Nanobody substitutions against an HPt domain-containing protein

The target was an HPt domain-containing protein from Planctomycetota.

Target sequence: MRLLNFEMMTNLQNTEPLTNDNNLNLYATLSIFVTKAPRLMDCIQETIKSENITELEEYAAKLIIFSDNAQLEGFTQRVKNLIIAARENNFHIAEKEVESLRESFEKMTKMVCSAI

Starting nanobody, numbered sequentially along the chain: QVQLQESGGGLVQAGGSLRLSCAASGHTFSIDVVGWFRQAPGKEREFVGAISWRGGSTSYADSVKDRFTISRDNAKNTVYLEMNNLKPEDTAVYYCAASPILARYPDRPLLYAYWGQGTQVTVSS

Predicted starting complex, target first:
């Protein structure tokens, strides 16, 4: 009984050592997202103005990779909604979605700066 | 993070068949598309085909369209590339890759965030 509890605690520690690593990984991925997202949003906005679906999808895929790695599910879904709007030739809605993404990014940036 | 592992490569005679597997693990809920790419020695990587993760719709490069079939087993988080009537020009390292978006044209490697290590397919004449 005691030996089994020790083995359970050891197994939890082997899984649980990732708790600090998960927090450090989350901060690292969030830092990368904060660094990369502004240019990607600028590129996406330019592809909306030029109605270039191919480039829009490529920039959006990169942005989603960063937001998904940072576990920003809401942000990721909004980028996916932007792609859907652009595919439907509704570039007015797509531009509103980019503006909304920038607003969400600014709020997130304030939270990151506060944590530092 | 998503990990991809190809298997099923090997040596096969021309006219033969081979089935490759791509097993996905990790945060697989983020996958919308799995694509197959291949790279022959001294050549650029080329698109083979893709399957949507949830809808099952497929697309193929013209060079393989009537010979290759992509399928998915949702219960096993595995995508298959079934290759029939193989030709020596099909000799390559085959890669599976995963994308977080369902793009209009899935043949662009820049769409794919996660890549397997590759499996060799050799077709002898």
């Amino acid at each position: 009984m005691r030996l089994l509890n020790f083995e359970m605690m050891t197994n939890l520690q082997n899984t649980e050592p990732l708790t600090n690593d998960n927090n450090l990984n989350l901060y690292a991925t969030l830092s990368i997202f904060v660094t990369k997202a502004p240019r990607l949003m600028d590129c996406i906005q330019e592809t909306i103005k030029s109605e270039n679906i191919t480039e829009l999808e490529e920039y959006a895929a990169k942005l989603i990779i960063f937001s998904d790695n940072a576990q920003l599910e809401g942000f990721t879904q909004r980028v996916k909604n932007l792609i859907i709007a652009a595919r439907e030739n509704n570039f007015h809605i797509a531009e509103k979605e980019v503006e909304s993404l920038r607003e969400s990014f600014e709020k997130m940036t304030k939270m990151v700066c506060s944590a530092i | 993070q998503v990990q991809l592992q190809e298997s099923g490569g090997g040596l096969v005679q021309a006219g033969g068949s081979l089935r490759l597997s791509c097993a996905a693990s990790g945060h697989t809920f983020s996958i919308d598309v799995v694509g197959w790419f291949r790279q022959a020695p001294g050549k650029e990587r080329e698109f083979v085909g893709a399957i949507s993760w949830r809808g099952g719709s497929t697309s193929y490069a013209d060079s393989v369209k009537d010979r290759f079939t992509i399928s998915r087993d949702n219960a096993k988080n595995t995508v298959y590339l079934e290759m029939n009537n193989l030709k020596p020009e099909d000799t390559a390292v085959y890669y599976c890759a995963a994308s977080p978006i369902l793009a209009r044209y899935p043949d662009r490697p820049l769409l794919y965030a996660y890549w397997g290590q590759g499996t060799q397919v050799t077709v002898s004449s």

All structures and binding outcomes here came from computational prediction, and none was measured.

In the first trial, His27Tyr + Ala103Lys seemed to hurt predicted binding. The substitutions sat in the nanobody's CDR1 and CDR3 loops, respectively. Neither the starting design nor the variant could be placed reliably on the target, so no contacts explained the drop. The starting design remained the parent sequence.

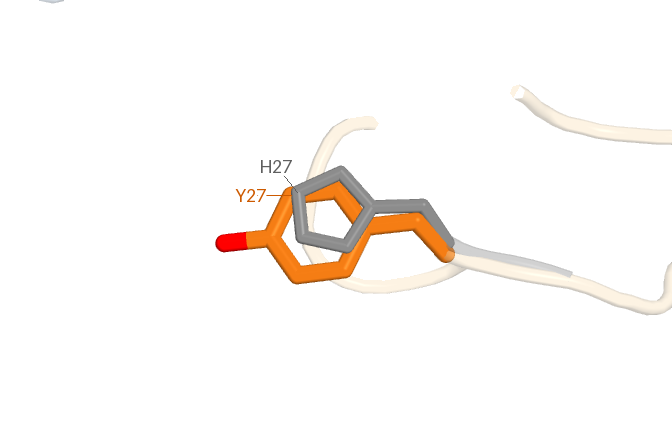
His27Tyr with the old binder laid onto the new pose and no target residue near enough to draw; close-ups show old side chains in gray, new ones in orange and target residues in blue. In every panel, a dashed line is a polar contact in that particular model; the description keeps to bonds found in a majority of the models.

Note on Pro100Val + Tyr105Leu: predicted binding went down. The pair removed a rigid proline and an aromatic ring from CDR3, but the binding position stayed uncertain and gave no clue to the cause. Both were dropped.

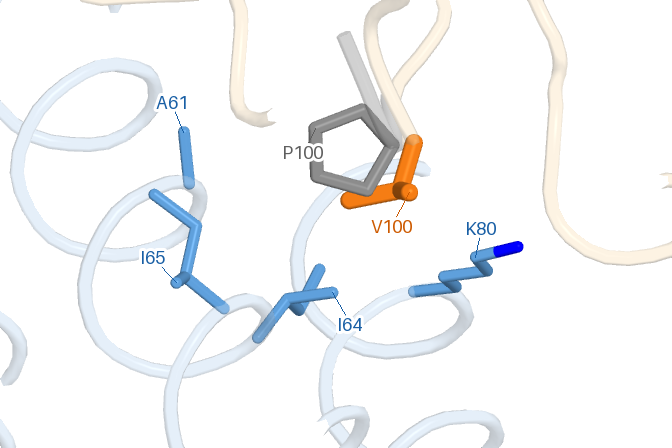
Pro100Val with target residues Ala61, Ile64, Ile65 and Lys80.

The Leu102Tyr + Leu110Arg variant was expected to bind about as well as the parent sequence. This CDR3 variant did show contacts. Tyr102 hydrogen-bonded through its backbone to target Arg87, while Arg110 lay against target Glu58 and formed a salt bridge with it. Arg110 also came close to the target's positive Lys62, which may have offset the attraction. The pair was not kept.

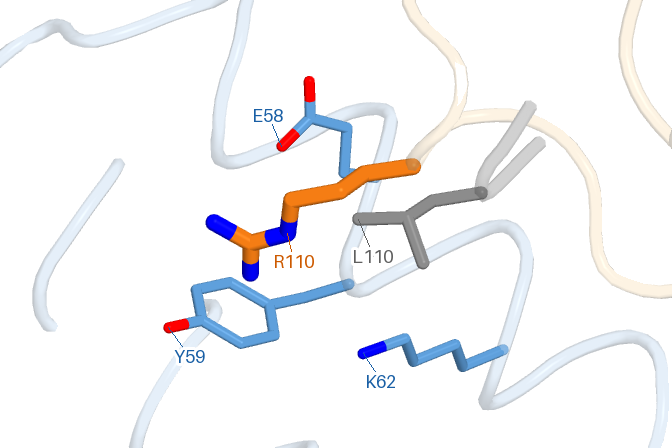
Leu110Arg with target residues Glu58, Tyr59 and Lys62.

By the model's reckoning, Tyr105His was about as good a binder as the parent sequence. The smaller, more polar ring in CDR3 made no lasting contact with the target, consistent with the lack of effect. Tyr105 stayed.

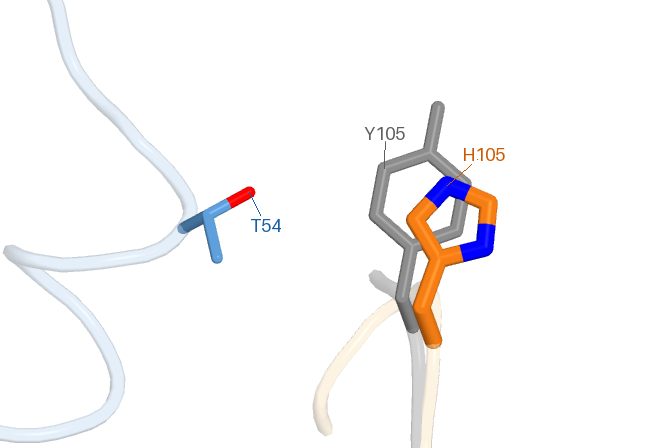
Tyr105His with target residue Thr54.

The Asp32Ile substitution reduced predicted affinity. It exchanged a negative charge in CDR1 for a hydrophobic branch. With no dependable pose before or after, the loss could not be traced to a contact, and Asp32 was retained.

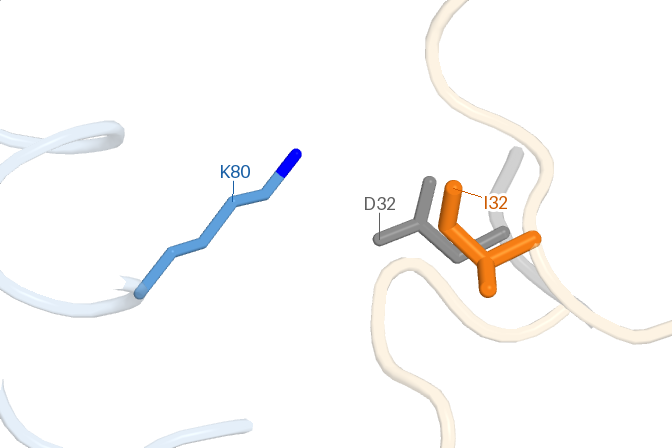
Asp32Ile with target residue Lys80.

Leu110Val + Ala113Gly seemed to help predicted binding a great deal. Where the parent sequence had lacked a settled pose, Val110 now rested against target Glu58 and Gly113 just grazed target Ile65. Both substitutions trimmed CDR3 side chains, and glycine also allows more backbone shapes, so the loop may have fitted the helical surface more easily. Neither could be credited alone. This variant became the parent sequence.

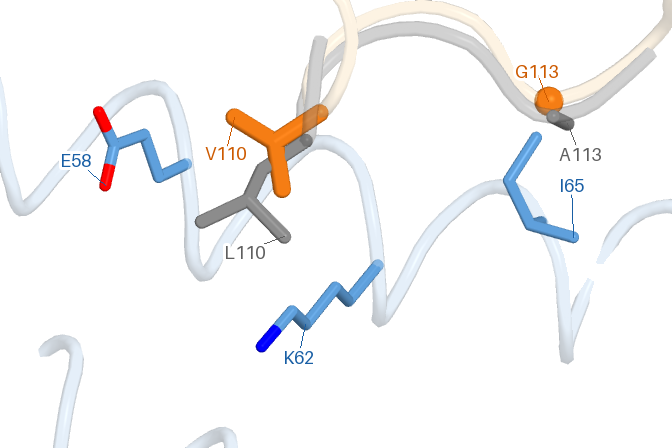
Leu110Val + Ala113Gly with target residues Glu58, Lys62 and Ile65.

Note on Leu111Pro + Gly113Ala: predicted binding fell sharply. In the parent sequence, CDR3's Leu111 had packed against target Glu57 and Glu58, with Gly113 brushing Ile65. The variant no longer docked convincingly. Proline may have distorted the loop, or the restored methyl group at 113 may have crowded the interface. Both were discarded.

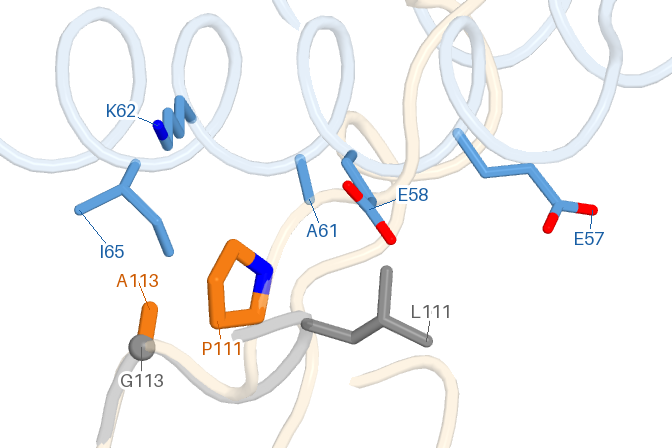
Leu111Pro + Gly113Ala, laid onto the earlier design's pose, with target residues Glu57, Glu58, Ala61, Lys62 and Ile65.

The Tyr114Asn variant was expected to bind less tightly than the parent sequence. Tyr114 in CDR3 had leaned on target Ile65, whereas Asn114 held no consistent contact and the nanobody adopted a different pose. A short polar amide was probably a poor replacement for a broad ring over a hydrophobic side chain. Tyr114 was kept.

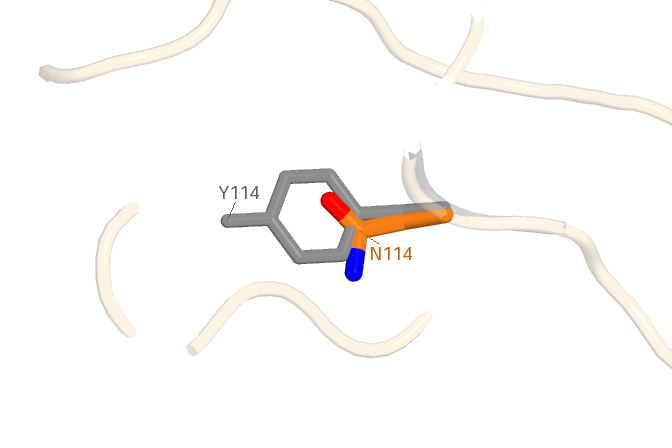
Tyr114Asn with the old binder laid onto the new pose and no target residue near enough to draw.

By the model's reckoning, Ala103Ser was a stronger binder than the parent sequence. Ala103 in CDR3 had only skimmed target Glu57 and Arg87, while Ser103 hydrogen-bonded to Glu57. A small hydroxyl suits a neighboring carboxylate, and it apparently outweighed the hydrogen bonds lost from binder His27 to target Glu73 and from the binder's Arg104 backbone to Glu57. Ser103 was carried forward.

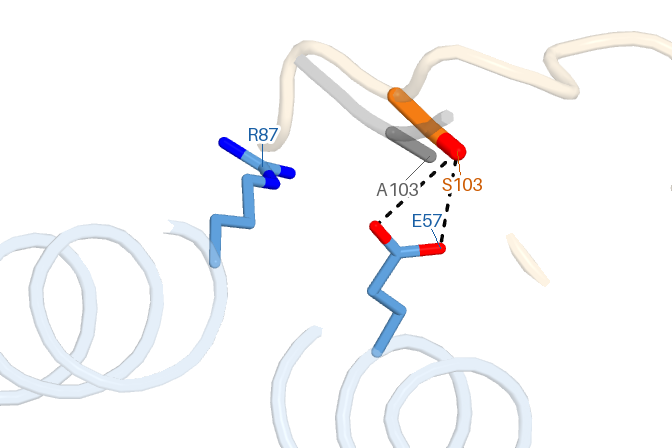
Ala103Ser with target residues Glu57 and Arg87.

The Ser30Ala + Leu111Phe pair greatly reduced predicted affinity. Ser30 in CDR1 had hydrogen-bonded to target Asp68 and, through its backbone, to Lys80. Ala30 kept only a faint touch on Asp68. Phe111 packed on target Glu57 and Glu58 as leucine had.

Elsewhere, binder Tyr105 gained packing on target Thr54, but binder Gln1, Phe29 and Pro100 lost theirs on target Asn69, Glu73 and Ala61, respectively. The missing hydroxyl, the bulkier ring or both could have unsettled the fit. Neither substitution was kept.

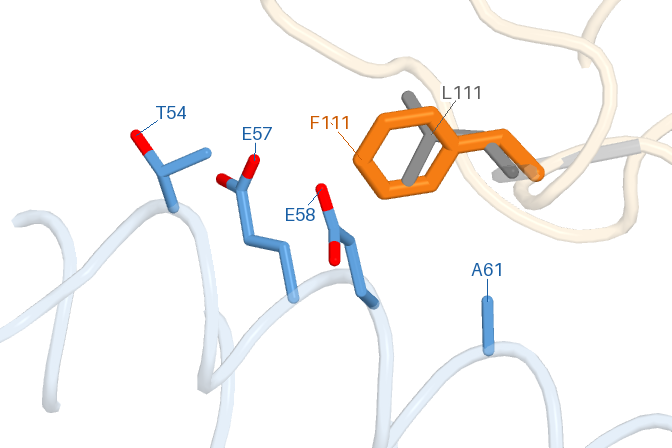
Leu111Phe with target residues Thr54, Glu57, Glu58 and Ala61.

Phe29Ser + Leu102Ser seemed to do little to predicted binding. Ser29 in CDR1 gave up phenylalanine's packing on target Glu73, while Ser102 in CDR3 preserved the backbone hydrogen bond to target Arg87, which needs no particular side chain. Binder His27 gained a hydrogen bond to target Asp68. Meanwhile, target Lys80 lost its backbone hydrogen bond from binder Ser30 and its salt bridge with Asp32, and binder Pro100 came off target Ala61. The contacts did not explain why these losses cost so little. The parent sequence was unchanged.

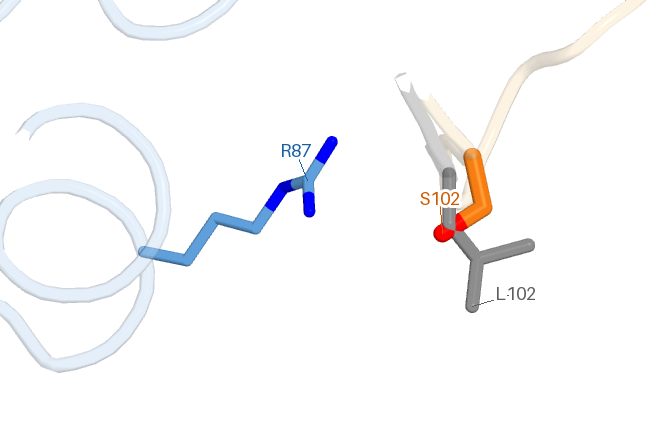
Leu102Ser with target residue Arg87.

Note on Leu102Lys: predicted binding stayed about level. The backbone hydrogen bond to target Arg87 gave way to glancing contacts with target Glu57 and Arg87. Together with the tyrosine and serine variants, this suggested that the side chain at binder position 102 mattered little. Leucine stayed.

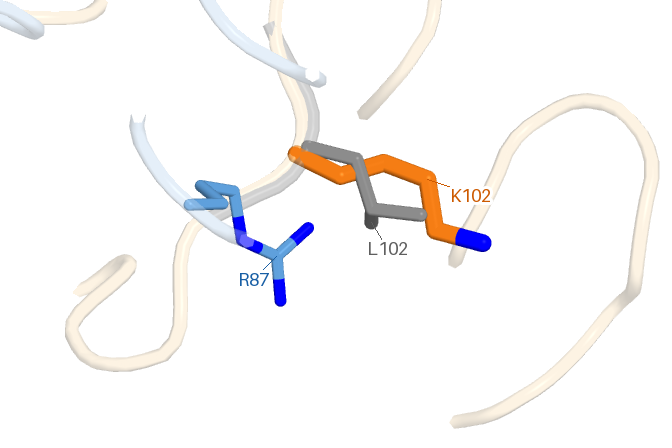
Leu102Lys with target residue Arg87.

The Pro100Leu + Ile101Lys variant was expected to bind far less tightly than the parent sequence. In CDR3, Pro100 had covered target Ala61, Ile64 and Ile65 and made a backbone hydrogen bond to Lys80, while Ile101 had packed on target Glu57 and Ala61. The variant had no reliable pose. Burying lysine's charge on this largely nonpolar patch was a plausible cause, though this trial could not separate the substitutions. The pair was rejected.

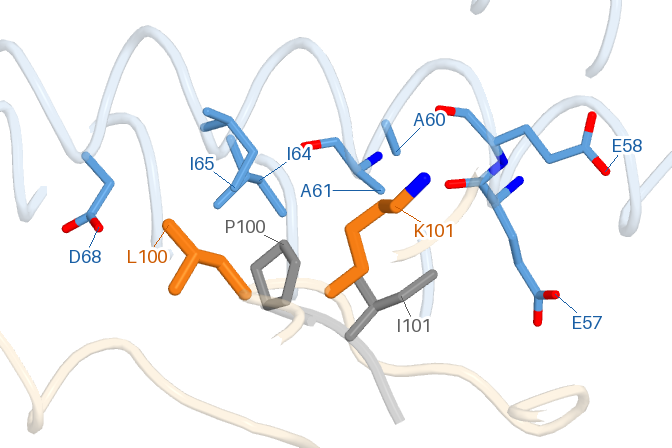
Pro100Leu + Ile101Lys, laid onto the earlier design's pose, with target residues Glu57, Glu58, Ala60, Ala61, Ile64, Ile65 and Asp68.

By the model's reckoning, Pro100Leu + Arg104Ser was a stronger binder than the parent sequence. Leu100 kept proline's packing on target Ile64 and Ile65 and the backbone bond to Lys80, but reached Asp68 in place of Ala61. Binder Ile101 gained packing on Ile64. Arg104, also in CDR3, had made no stable contact, and Ser104 only brushed target Glu57 and Arg87. Binder Phe29 left target Glu73, and hydrogen bonds from binder Ser30 to Asp68 and from the Leu102 backbone to Arg87 disappeared.

Better hydrophobic packing may have outweighed those losses, although Arg104Ser could also have contributed. Since leucine was acceptable at 100 here, Ile101Lys looked the likelier cause of the previous trial's drop. Leu100 and Ser104 joined the parent sequence.

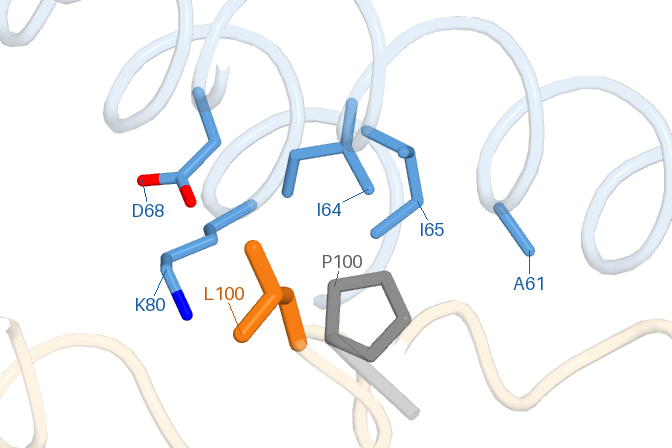
Pro100Leu with target residues Ala61, Ile64, Ile65, Asp68 and Lys80.

The Ser30Asn substitution enhanced predicted affinity. By this point, Ser30 in CDR1 held only its backbone hydrogen bond to target Lys80. Asn30 kept that bond, packed against Lys80 and hydrogen-bonded to target Asp68 and Glu73, while binder His27 regained its bond to Glu73. The longer amide probably reached acidic partners that serine could not engage together. It was kept.

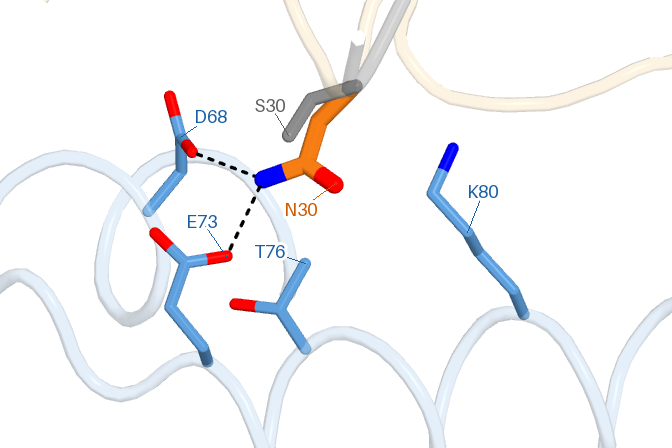
Ser30Asn with target residues Asp68, Glu73, Thr76 and Lys80.

The best design overall carried Ser30Asn + Pro100Leu + Ala103Ser + Arg104Ser + Leu110Val + Ala113Gly. It had a confidently modelled interface and was predicted to bind far better than the start.

Final sequence: QVQLQESGGGLVQAGGSLRLSCAASGHTFNIDVVGWFRQAPGKEREFVGAISWRGGSTSYADSVKDRFTISRDNAKNTVYLEMNNLKPEDTAVYYCAASLILSSYPDRPVLYGYWGQGTQVTVSS

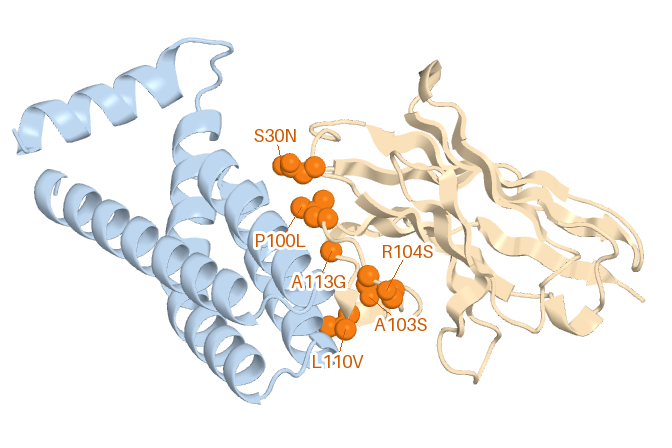
The final complex, with the target in pale blue, the binder in pale orange and side chains that differ from the start as orange spheres.

Against this target, the predictions favored a hydrophobic center with polar edges. In CDR3, Leu100 and Ile101 together covered target Ala61, Ile64, Ile65 and Ile83, while Tyr114 packed on Ile65 and hydrogen-bonded to target Asp68 and Asn69. Around target Glu57 and Glu58, the favored binder residues were a small hydroxyl at 103, a salt-bridging Arg108 (never varied) and aliphatic Val110 and Leu111, with glycine nearby at 113. In CDR1, they were hydrogen-bond donors at 27 and 30 facing target Glu73 and Asp68, and an acidic Asp32 opposite target Lys80. Binder position 102 appeared tolerant.

The predictions disfavored isoleucine at binder position 32 and asparagine at 114. Lysine at 101, proline or phenylalanine at 111, and alanine at 30 or 113 also looked worth avoiding, though the evidence against each came from paired substitutions.